Side-chain replacements in a minibinder against an ImmA/IrrE family metallo-endopeptidase

Target, an ImmA/IrrE family metallo-endopeptidase from a Peptococcaceae bacterium: MIQLHWAINRAFEVLEKYDLWDTYVGLRQLRMICDNQDVYYTTFPFRGRIRERYVRTSDDIKVLTVDRRALGDTAMHKHLIAHGLGHHFLHQGNHCHLHTLYLDKQEIEAEQFAAVLLVPPGVLRSEDSWTPKKIALRCRVPTNVAARRFRIMERVGM

Starting minibinder, 81 residues: DELEEYRELFEALLQLPPFSRRYKAFIAQIIAADDVDEIEDMLRYAARRDPEVKRQLREALRRYAEEHGDEIARELLREID

Predicted complex (target, then binder):
């Protein structure tokens, strides 16, 4: 029971910690979370399939590197930061990096975390009817993130 | 094998000056790289596009090469000049 919702519950805790439960979560809010968590935000023109990487060294240096090609697309940019913050909050002490071809447990958990962080429960409660398309437009998130958030709302009621 | 030699060098550099956040974050990214090609891309990027990191890295590599006789540090210093 608790393990099925672990990533979702952690995202709820983060939304409460930063007072974002019923607020639009944009790049400014995501960067503020990075700053507060002492996660160094930077960019790099990755090759191939790497979209972002979260690194935590043994010295507790924390770095979130976003693919520079994503900076022109606000929805994708937000998604990559939120996904990397998922690794930060869920997988502390682990060496993690994003590959679009891998759907292991940790990547699924980071995606669940990101979907909830970017689409808070209070925003969804503000209206009676949602579709994935409406979520994507209202919250400026990629279609796949919106679809995942919609399924989470159906499953857990929030 | 070559990847491990780079990792050992950059892990050592992580423990040494300079201590700026930007430089240390760059070193951390190098250590986390998946292969030598990625490391070389990061070094080339810093040399071309990040003069602060370039300067700090050259300073660190020069010091390390002098103190330890490290051939990899010496070669990298020549490549990022």
């Amino acid at each position: 029971m608790i393990q099925l919702h672990w990533a979702i519950n952690r995202a709820f805790e983060v939304l409460e910690k930063y007072d974002l439960w019923d607020t639009y979560v944009g790049l400014r809010q995501l960067r503020m979370i990075c700053d507060n968590q002492d996660v160094y935000y930077t960019t790099f023109p990755f090759r191939g399939r790497i979209r972002e990487r979260y690194v935590r060294t043994s010295d507790d240096i924390k770095v979130l590197t976003v693919d520079r090609r994503a900076l022109g697309d606000t929805a994708m940019h937000k998604h990559l930061i939120a996904h990397g913050l998922g690794h930060h909050f869920l997988h502390q002490g682990n060496h993690c990096h994003l590959h679009t071809l891998y759907l292991d447990k940790q990547e699924i958990e980071a995606e669940q975390f990101a979907a909830v962080l970017l689409v808070p429960p209070g925003v969804l409660r503000s209206e009676d009817s949602w579709t994935p398309k409406k979520i994507a437009l209202r919250c400026r998130v990629p279609t796949n993130v919106a679809a995942r958030r919609f399924r989470i709302m159906e499953r857990v009621g929030m | 094998d070559e990847l491990e030699e780079y990792r050992e060098l950059f892990e050592a550099l992580l423990q040494l000056p300079p201590f700026s956040r930007r430089y240390k974050a760059f070193i951390a990214q190098i250590i986390a790289a998946d292969d030598v090609d990625e490391i070389e891309d990061m070094l080339r990027y810093a040399a071309r596009r990040d003069p602060e990191v370039k300067r700090q890295l050259r300073e660190a590599l020069r010091r390390y090469a002098e103190e330890h006789g490290d051939e990899i540090a010496r070669e990298l210093l020549r490549e990022i000049d």

The site lay across the target's strands and neighbouring loops. There, Tyr40, Phe44, Val55, Ile61 and Val63 offered largely nonpolar surface, while Asp38, Asp59, Arg47 and Arg53 supplied charges. The binder met this site mainly with helices 2 and 3, helped by the loop between them and by helix 1. All structures and binding effects described here came from computational prediction, and none was measured in a laboratory.

The first design, K24R+Q29M+E67R, ranked better than the start and became the working design. On binder helix 2, Arg24 lay against target Ile61 as lysine had. Binder Gln29 had touched target Val63 and hydrogen-bonded to Thr65, whereas the nonpolar methionine rested on target Phe44. Position 67, on binder helix 4, had no lasting target contact in either form. The gain could not be assigned to any one replacement.

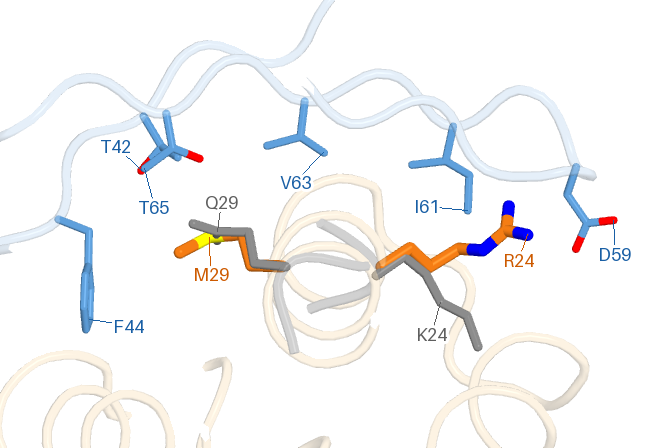
Q29M and K24R near target Phe44, Asp59, Ile61 and Thr65, with old side chains gray, new ones orange and target residues blue. In every panel, a dashed line is a polar contact in that particular model; only those that persist from model to model count as bonds in the text.

E38V, on binder helix 3, ranked far worse and was not kept. Glutamate had formed a salt bridge with target Arg53, and with valine the binder could not be placed reliably. Valine has no charge to offer an arginine, so loss of that pairing was a likely cause.

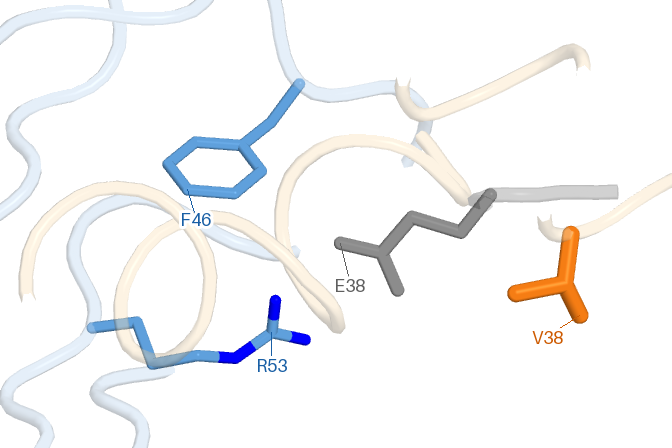
E38V laid onto the earlier design's pose, beside target Phe46 and Arg53.

R24H+A25F+A32S left predicted affinity about the same, and the working design stood. On binder helix 2, His24 still touched target Ile61, Phe25 added target Ile61 to its contacts with Tyr40 and Val63, and Ser32 reached target Arg53 as well as Val55. Elsewhere, binder Asp34 gained a salt bridge to target Arg51, while binder Tyr45 lost its hydrogen bond to target Arg68. Such gains and losses may have cancelled.

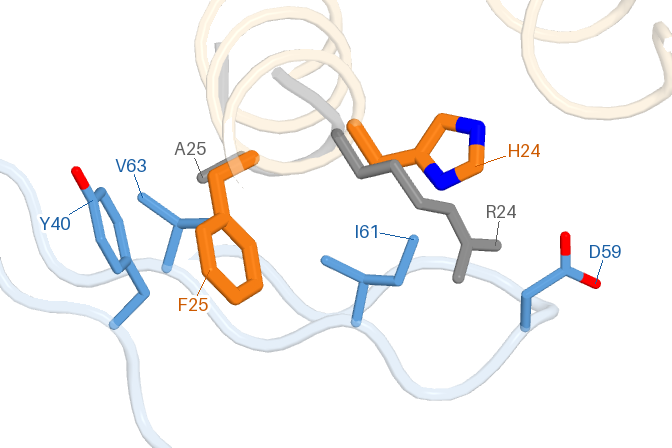
A25F and R24H with target Tyr40, Asp59, Ile61 and Val63.

Predicted affinity was higher with L16M, which was carried forward. This position sat in the loop between binder helices 1 and 2, where neither leucine nor methionine touched the target consistently. The contacts did not explain the gain.

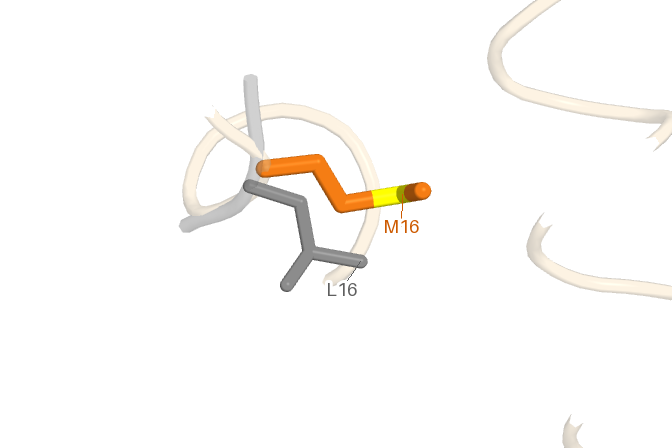
L16M, with no target residue close enough to be drawn.

E38Q was predicted to diminish binding sharply and was dropped. Glutamine resembles glutamate in size and still reached target Arg53, but through a hydrogen bond in place of the salt bridge. This suggested that binder position 38 needed the negative charge itself, beyond a suitable shape and polarity.

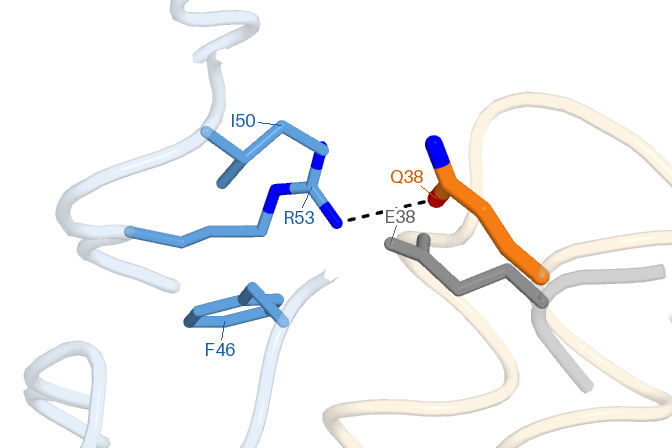
E38Q with target Phe46, Ile50 and Arg53.

The M42T design was expected to be a much weaker binder and was set aside. Both side chains touched target Phe44 from binder helix 3, but the short, polar threonine probably covered the ring less well, and it is also less suited to a helix. New hydrogen bonds, from binder Arg22 to target Tyr40 and from binder Tyr45 to the backbone of target Thr43, did not compensate.

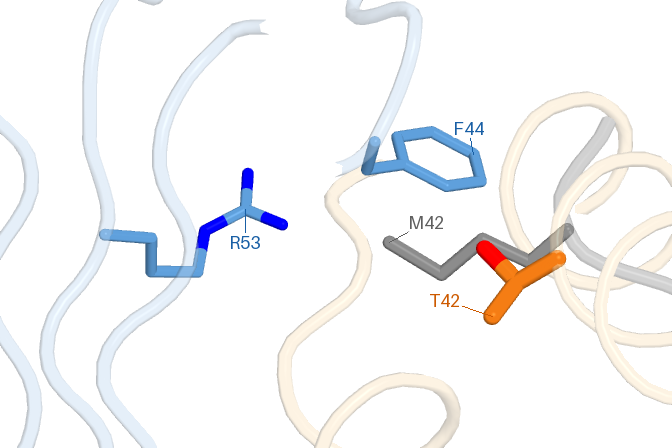
M42T beside target Phe44 and Arg53.

E38P ranked far lower than the working design. It removed the carboxylate that had paired with target Arg53, and no dependable binding arrangement emerged. Proline may also have disturbed binder helix 3, but loss of charge was the feature it shared with valine and glutamine.

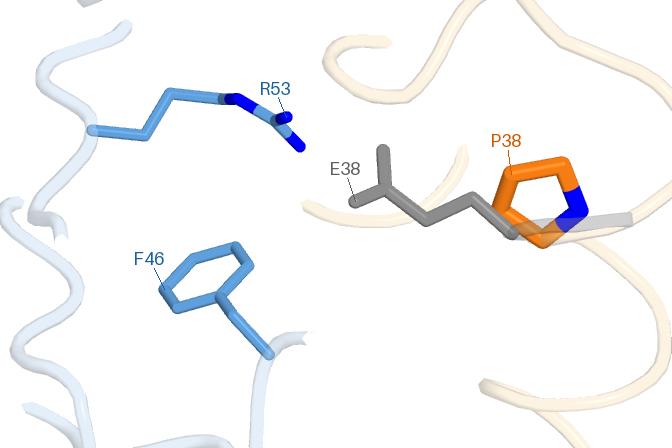
E38P laid onto the earlier design's pose, near target Phe46 and Arg53.

With M29P, predicted affinity was much lower, so methionine stayed. In the working design, binder Met29 lay against target Phe44 and Thr65; proline touched target Val63 instead. Binder Arg22 and Ala32 also lost their respective contacts with target Tyr40 and Val55, although binder Arg24 gained a salt bridge to target Asp59. Proline lacks a backbone amide hydrogen and plausibly distorted helix 2.

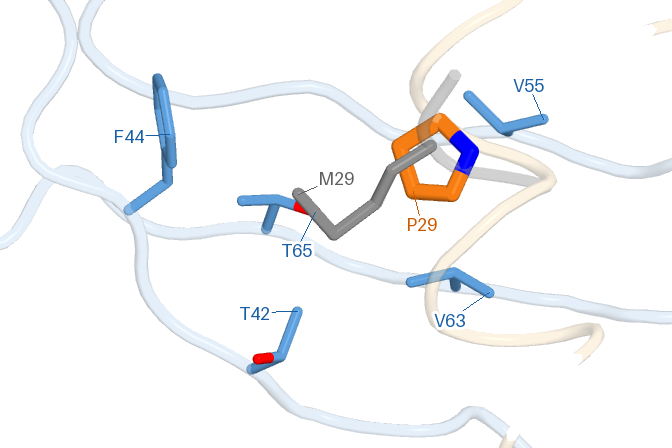
M29P among target Thr42, Phe44, Val55, Val63 and Thr65.

L14Q+R21K+D41I ranked far worse and was discarded. Binder Leu14 on helix 1 had touched target Ile61, binder Arg21 on helix 2 had paired with target Asp38 and leaned on Tyr40, and binder Asp41 on helix 3 had paired with target Arg47. With all three altered, the binder's placement was uncertain, and their separate effects were unknown.

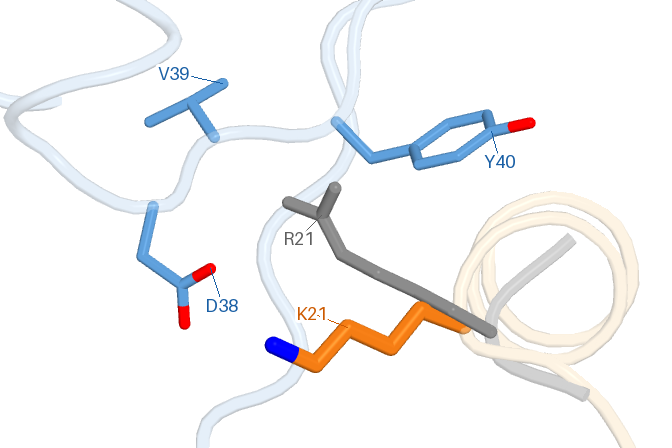
R21K laid onto the earlier design's pose, with target Asp38, Val39 and Tyr40.

R21Q+A28Y+A32E, all on binder helix 2, was predicted to diminish binding greatly and was not adopted. No reliable complex was obtained. Glutamine lacked the charge for the salt bridge to target Asp38. Binder Ala28 had only grazed target Val55, Thr57, Ile61 and Val63, and binder Ala32 had rested on Val55, so larger side chains may also have crowded these strands.

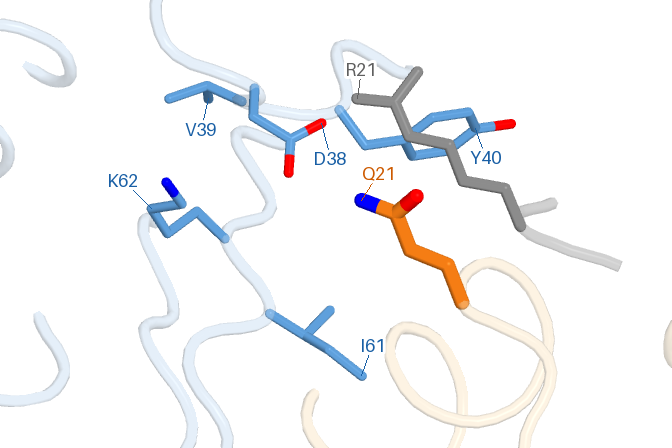
R21Q near target Asp38, Tyr40 and Ile61.

R22S+A25Y+M29Q gave a much lower predicted affinity, leaving the working design unchanged. Binder Tyr25 added a contact with target Ile61, and binder Gln29 left target Phe44 for Val63 and a hydrogen bond to Thr65. Binder Ser22 lost the contact arginine had made with target Tyr40, and binder Arg21 also came off that ring. Poorer coverage of Tyr40 was one possible cause, though no replacement was tested alone.

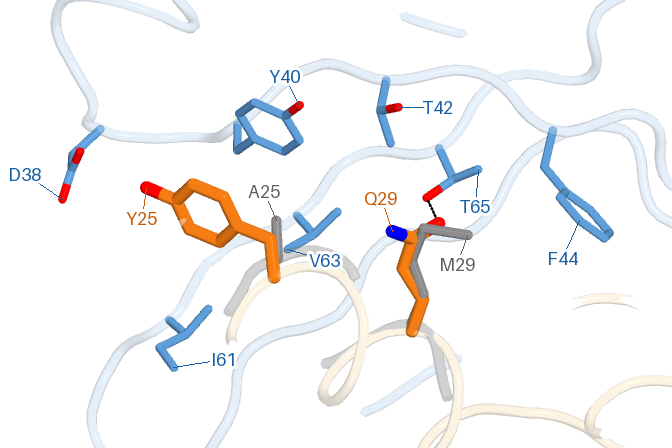
M29Q and A25Y with target Tyr40, Phe44, Ile61, Val63 and Thr65.

Q15A+R21F+R24Y ranked far lower and was not retained. Alanine could not make the hydrogen bond from Gln15, on binder helix 1, to target Asp59. Aromatic rings replaced the binder arginines that had paired with target Asp38 and touched target Ile61. The resulting complex was too uncertain to show new contacts or single out a cause.

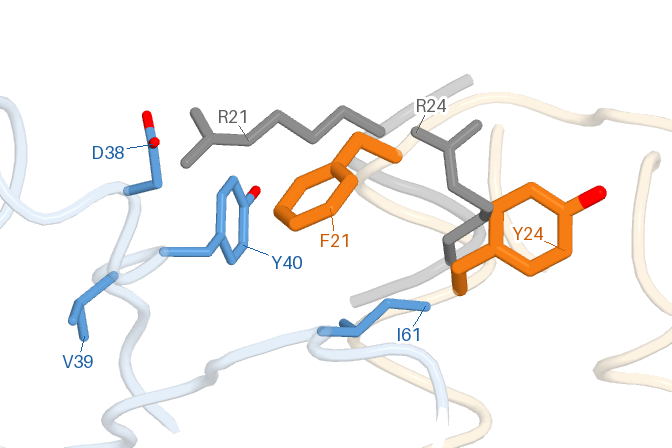
R21F and R24Y beside target Asp38, Tyr40 and Ile61.

A32G was predicted to boost binding and joined the working design. At the end of binder helix 2, alanine had rested on target Val55, whereas glycine made a backbone hydrogen bond to target Arg53. Binder Arg24 also gained a salt bridge to target Asp59, and binder Ala28 settled against target Ile61. Removing the methyl group may have let the helix seat more favorably.

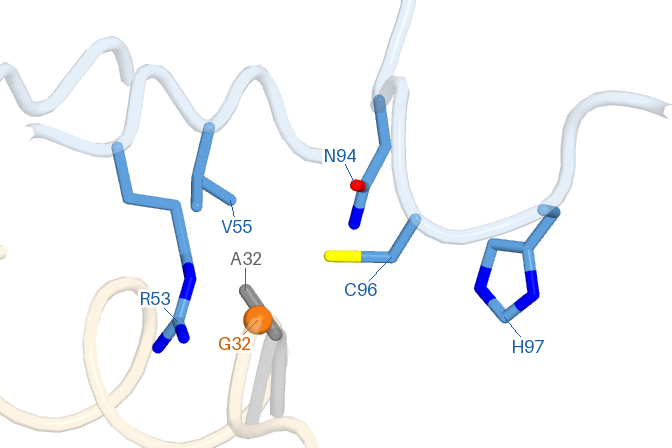
A32G with target Arg53, Val55, Cys96 and His97.

R7K+R22E+G32A ranked far worse than this new working design and was dropped. Binder Arg7 on helix 1 had only brushed target His97, and lysine made no lasting contact. Binder Glu22 still touched target Tyr40, while binder Ala32 traded the hydrogen bond to target Arg53 for contact with Val55. The salt bridge from binder Asp34 to target Arg51 was among other losses. Undoing A32G probably contributed, but the charge reversal at binder position 22 could also have mattered.

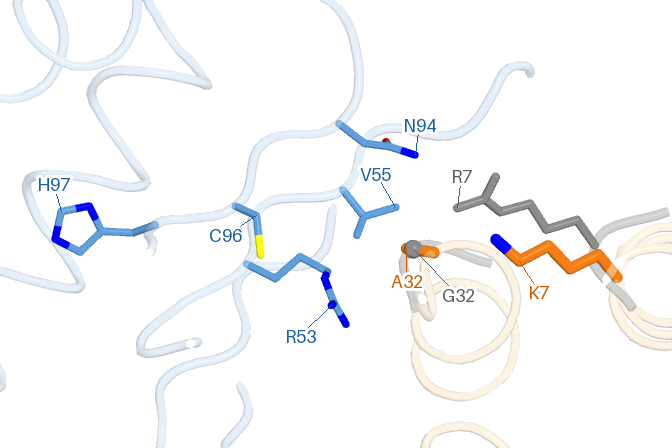
G32A and R7K near target Arg53, Val55, Cys96 and His97.

The R24M design was expected to be a weaker binder, and arginine was retained. Methionine preserved the contact with target Ile61 but could not form the salt bridge to Asp59. Arginine apparently served twice here, with its aliphatic stem suited to the isoleucine and its charged tip to the aspartate.

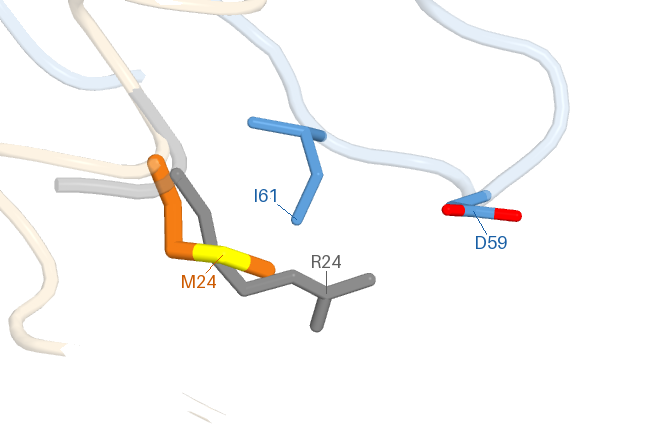
R24M with target Asp59 and Ile61.

A25K ranked much lower and was not carried forward. Lysine touched target Tyr40 as alanine had, but binder Met29, one turn along helix 2, lost its contact with target Thr65. A long, charged side chain was probably a poor match for this largely nonpolar patch.

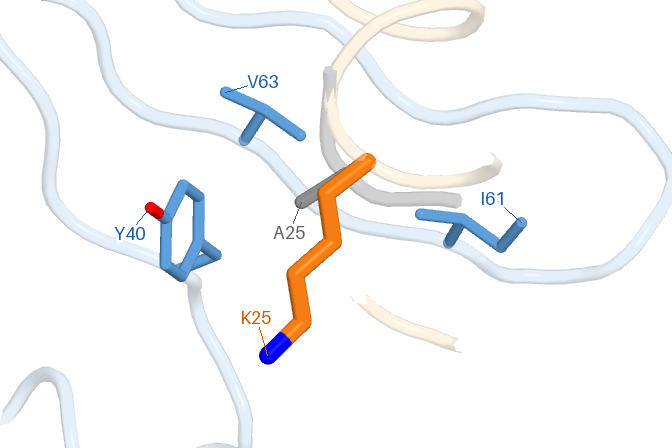
A25K beside target Tyr40, Ile61 and Val63.

Q15K+M29Q+D35S ranked about level with the working design and did not displace it. Binder Lys15 turned a hydrogen bond with target Asp59 into a salt bridge, but binder Arg24 lost its own bridge to that residue, perhaps an even exchange. Binder Gln29 touched target Thr42 and hydrogen-bonded to Thr65, on which methionine had rested. Binder loop position 35 made no regular contact before or after.

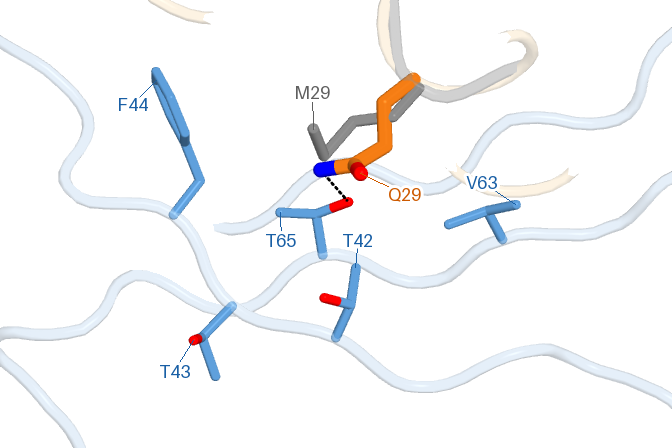
M29Q among target Thr42, Phe44, Val63 and Thr65.

For E11A+L14Y+A33M, predicted affinity was far lower, and the design was set aside. On binder helix 1, Glu11 had skimmed target Ser58 and Leu14 had lain against target Thr57 and Ile61; binder loop residue Ala33 had scarcely reached target Arg53. The altered binder could not be positioned with confidence. Added bulk at binder position 14 or 33 was a possible but unproven cause.

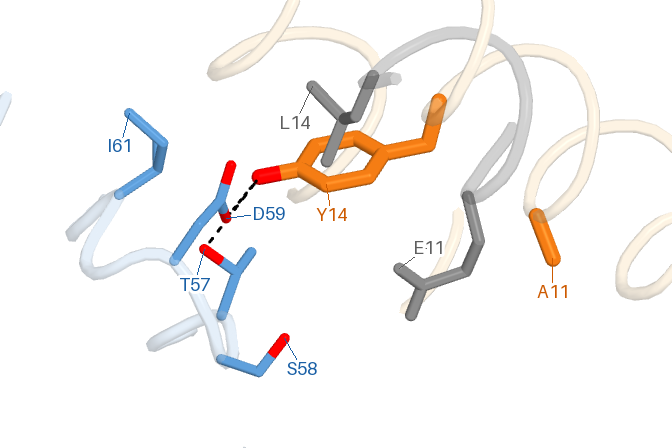
L14Y and E11A with target Thr57, Ser58, Asp59 and Ile61.

The best design overall carried L16M+K24R+Q29M+A32G+E67R. It ranked far better than the start, and its interface was predicted with confidence.

Final sequence: DELEEYRELFEALLQMPPFSRRYRAFIAMIIGADDVDEIEDMLRYAARRDPEVKRQLREALRRYAERHGDEIARELLREID

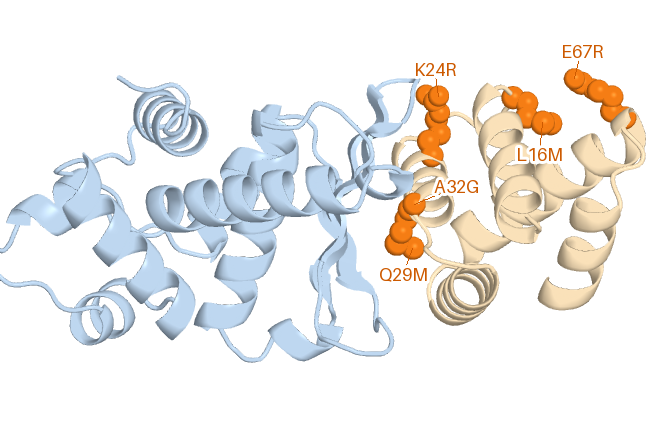
The whole final complex, with the target pale blue, the binder pale orange and side chains that differ from the start as orange spheres.

Taken together, the predictions favored a binder that matched the target's charges and covered its nonpolar strand surface. The clearest evidence came from single replacements. These favored an acidic Glu38 in the binder opposite target Arg53, a long nonpolar Met42 against target Phe44, a basic Arg24 reaching target Asp59 and Ile61, and a minimal Gly32 whose backbone met target Arg53. Binder Met16 was also favored, for reasons the contacts did not reveal.

Other binder residues supported the modelled interface without being tested singly: Arg21 paired with target Asp38, Asp34 with target Arg51 and Arg53, and Asp41 with target Arg47. Binder Leu14 covered target Thr57 and Ile61, and binder Tyr45 covered target Phe44, Pro45 and Arg68. Every design that replaced binder Arg21 ranked far worse, though always with other replacements present. Glutamine at binder position 29 and phenylalanine at 25 were each tolerated in one combination. In the binder, the predictions disfavored neutral residues at 38, threonine at 42, loss of the positive charge at 24, lysine at 25 and proline at 29 within helix 2.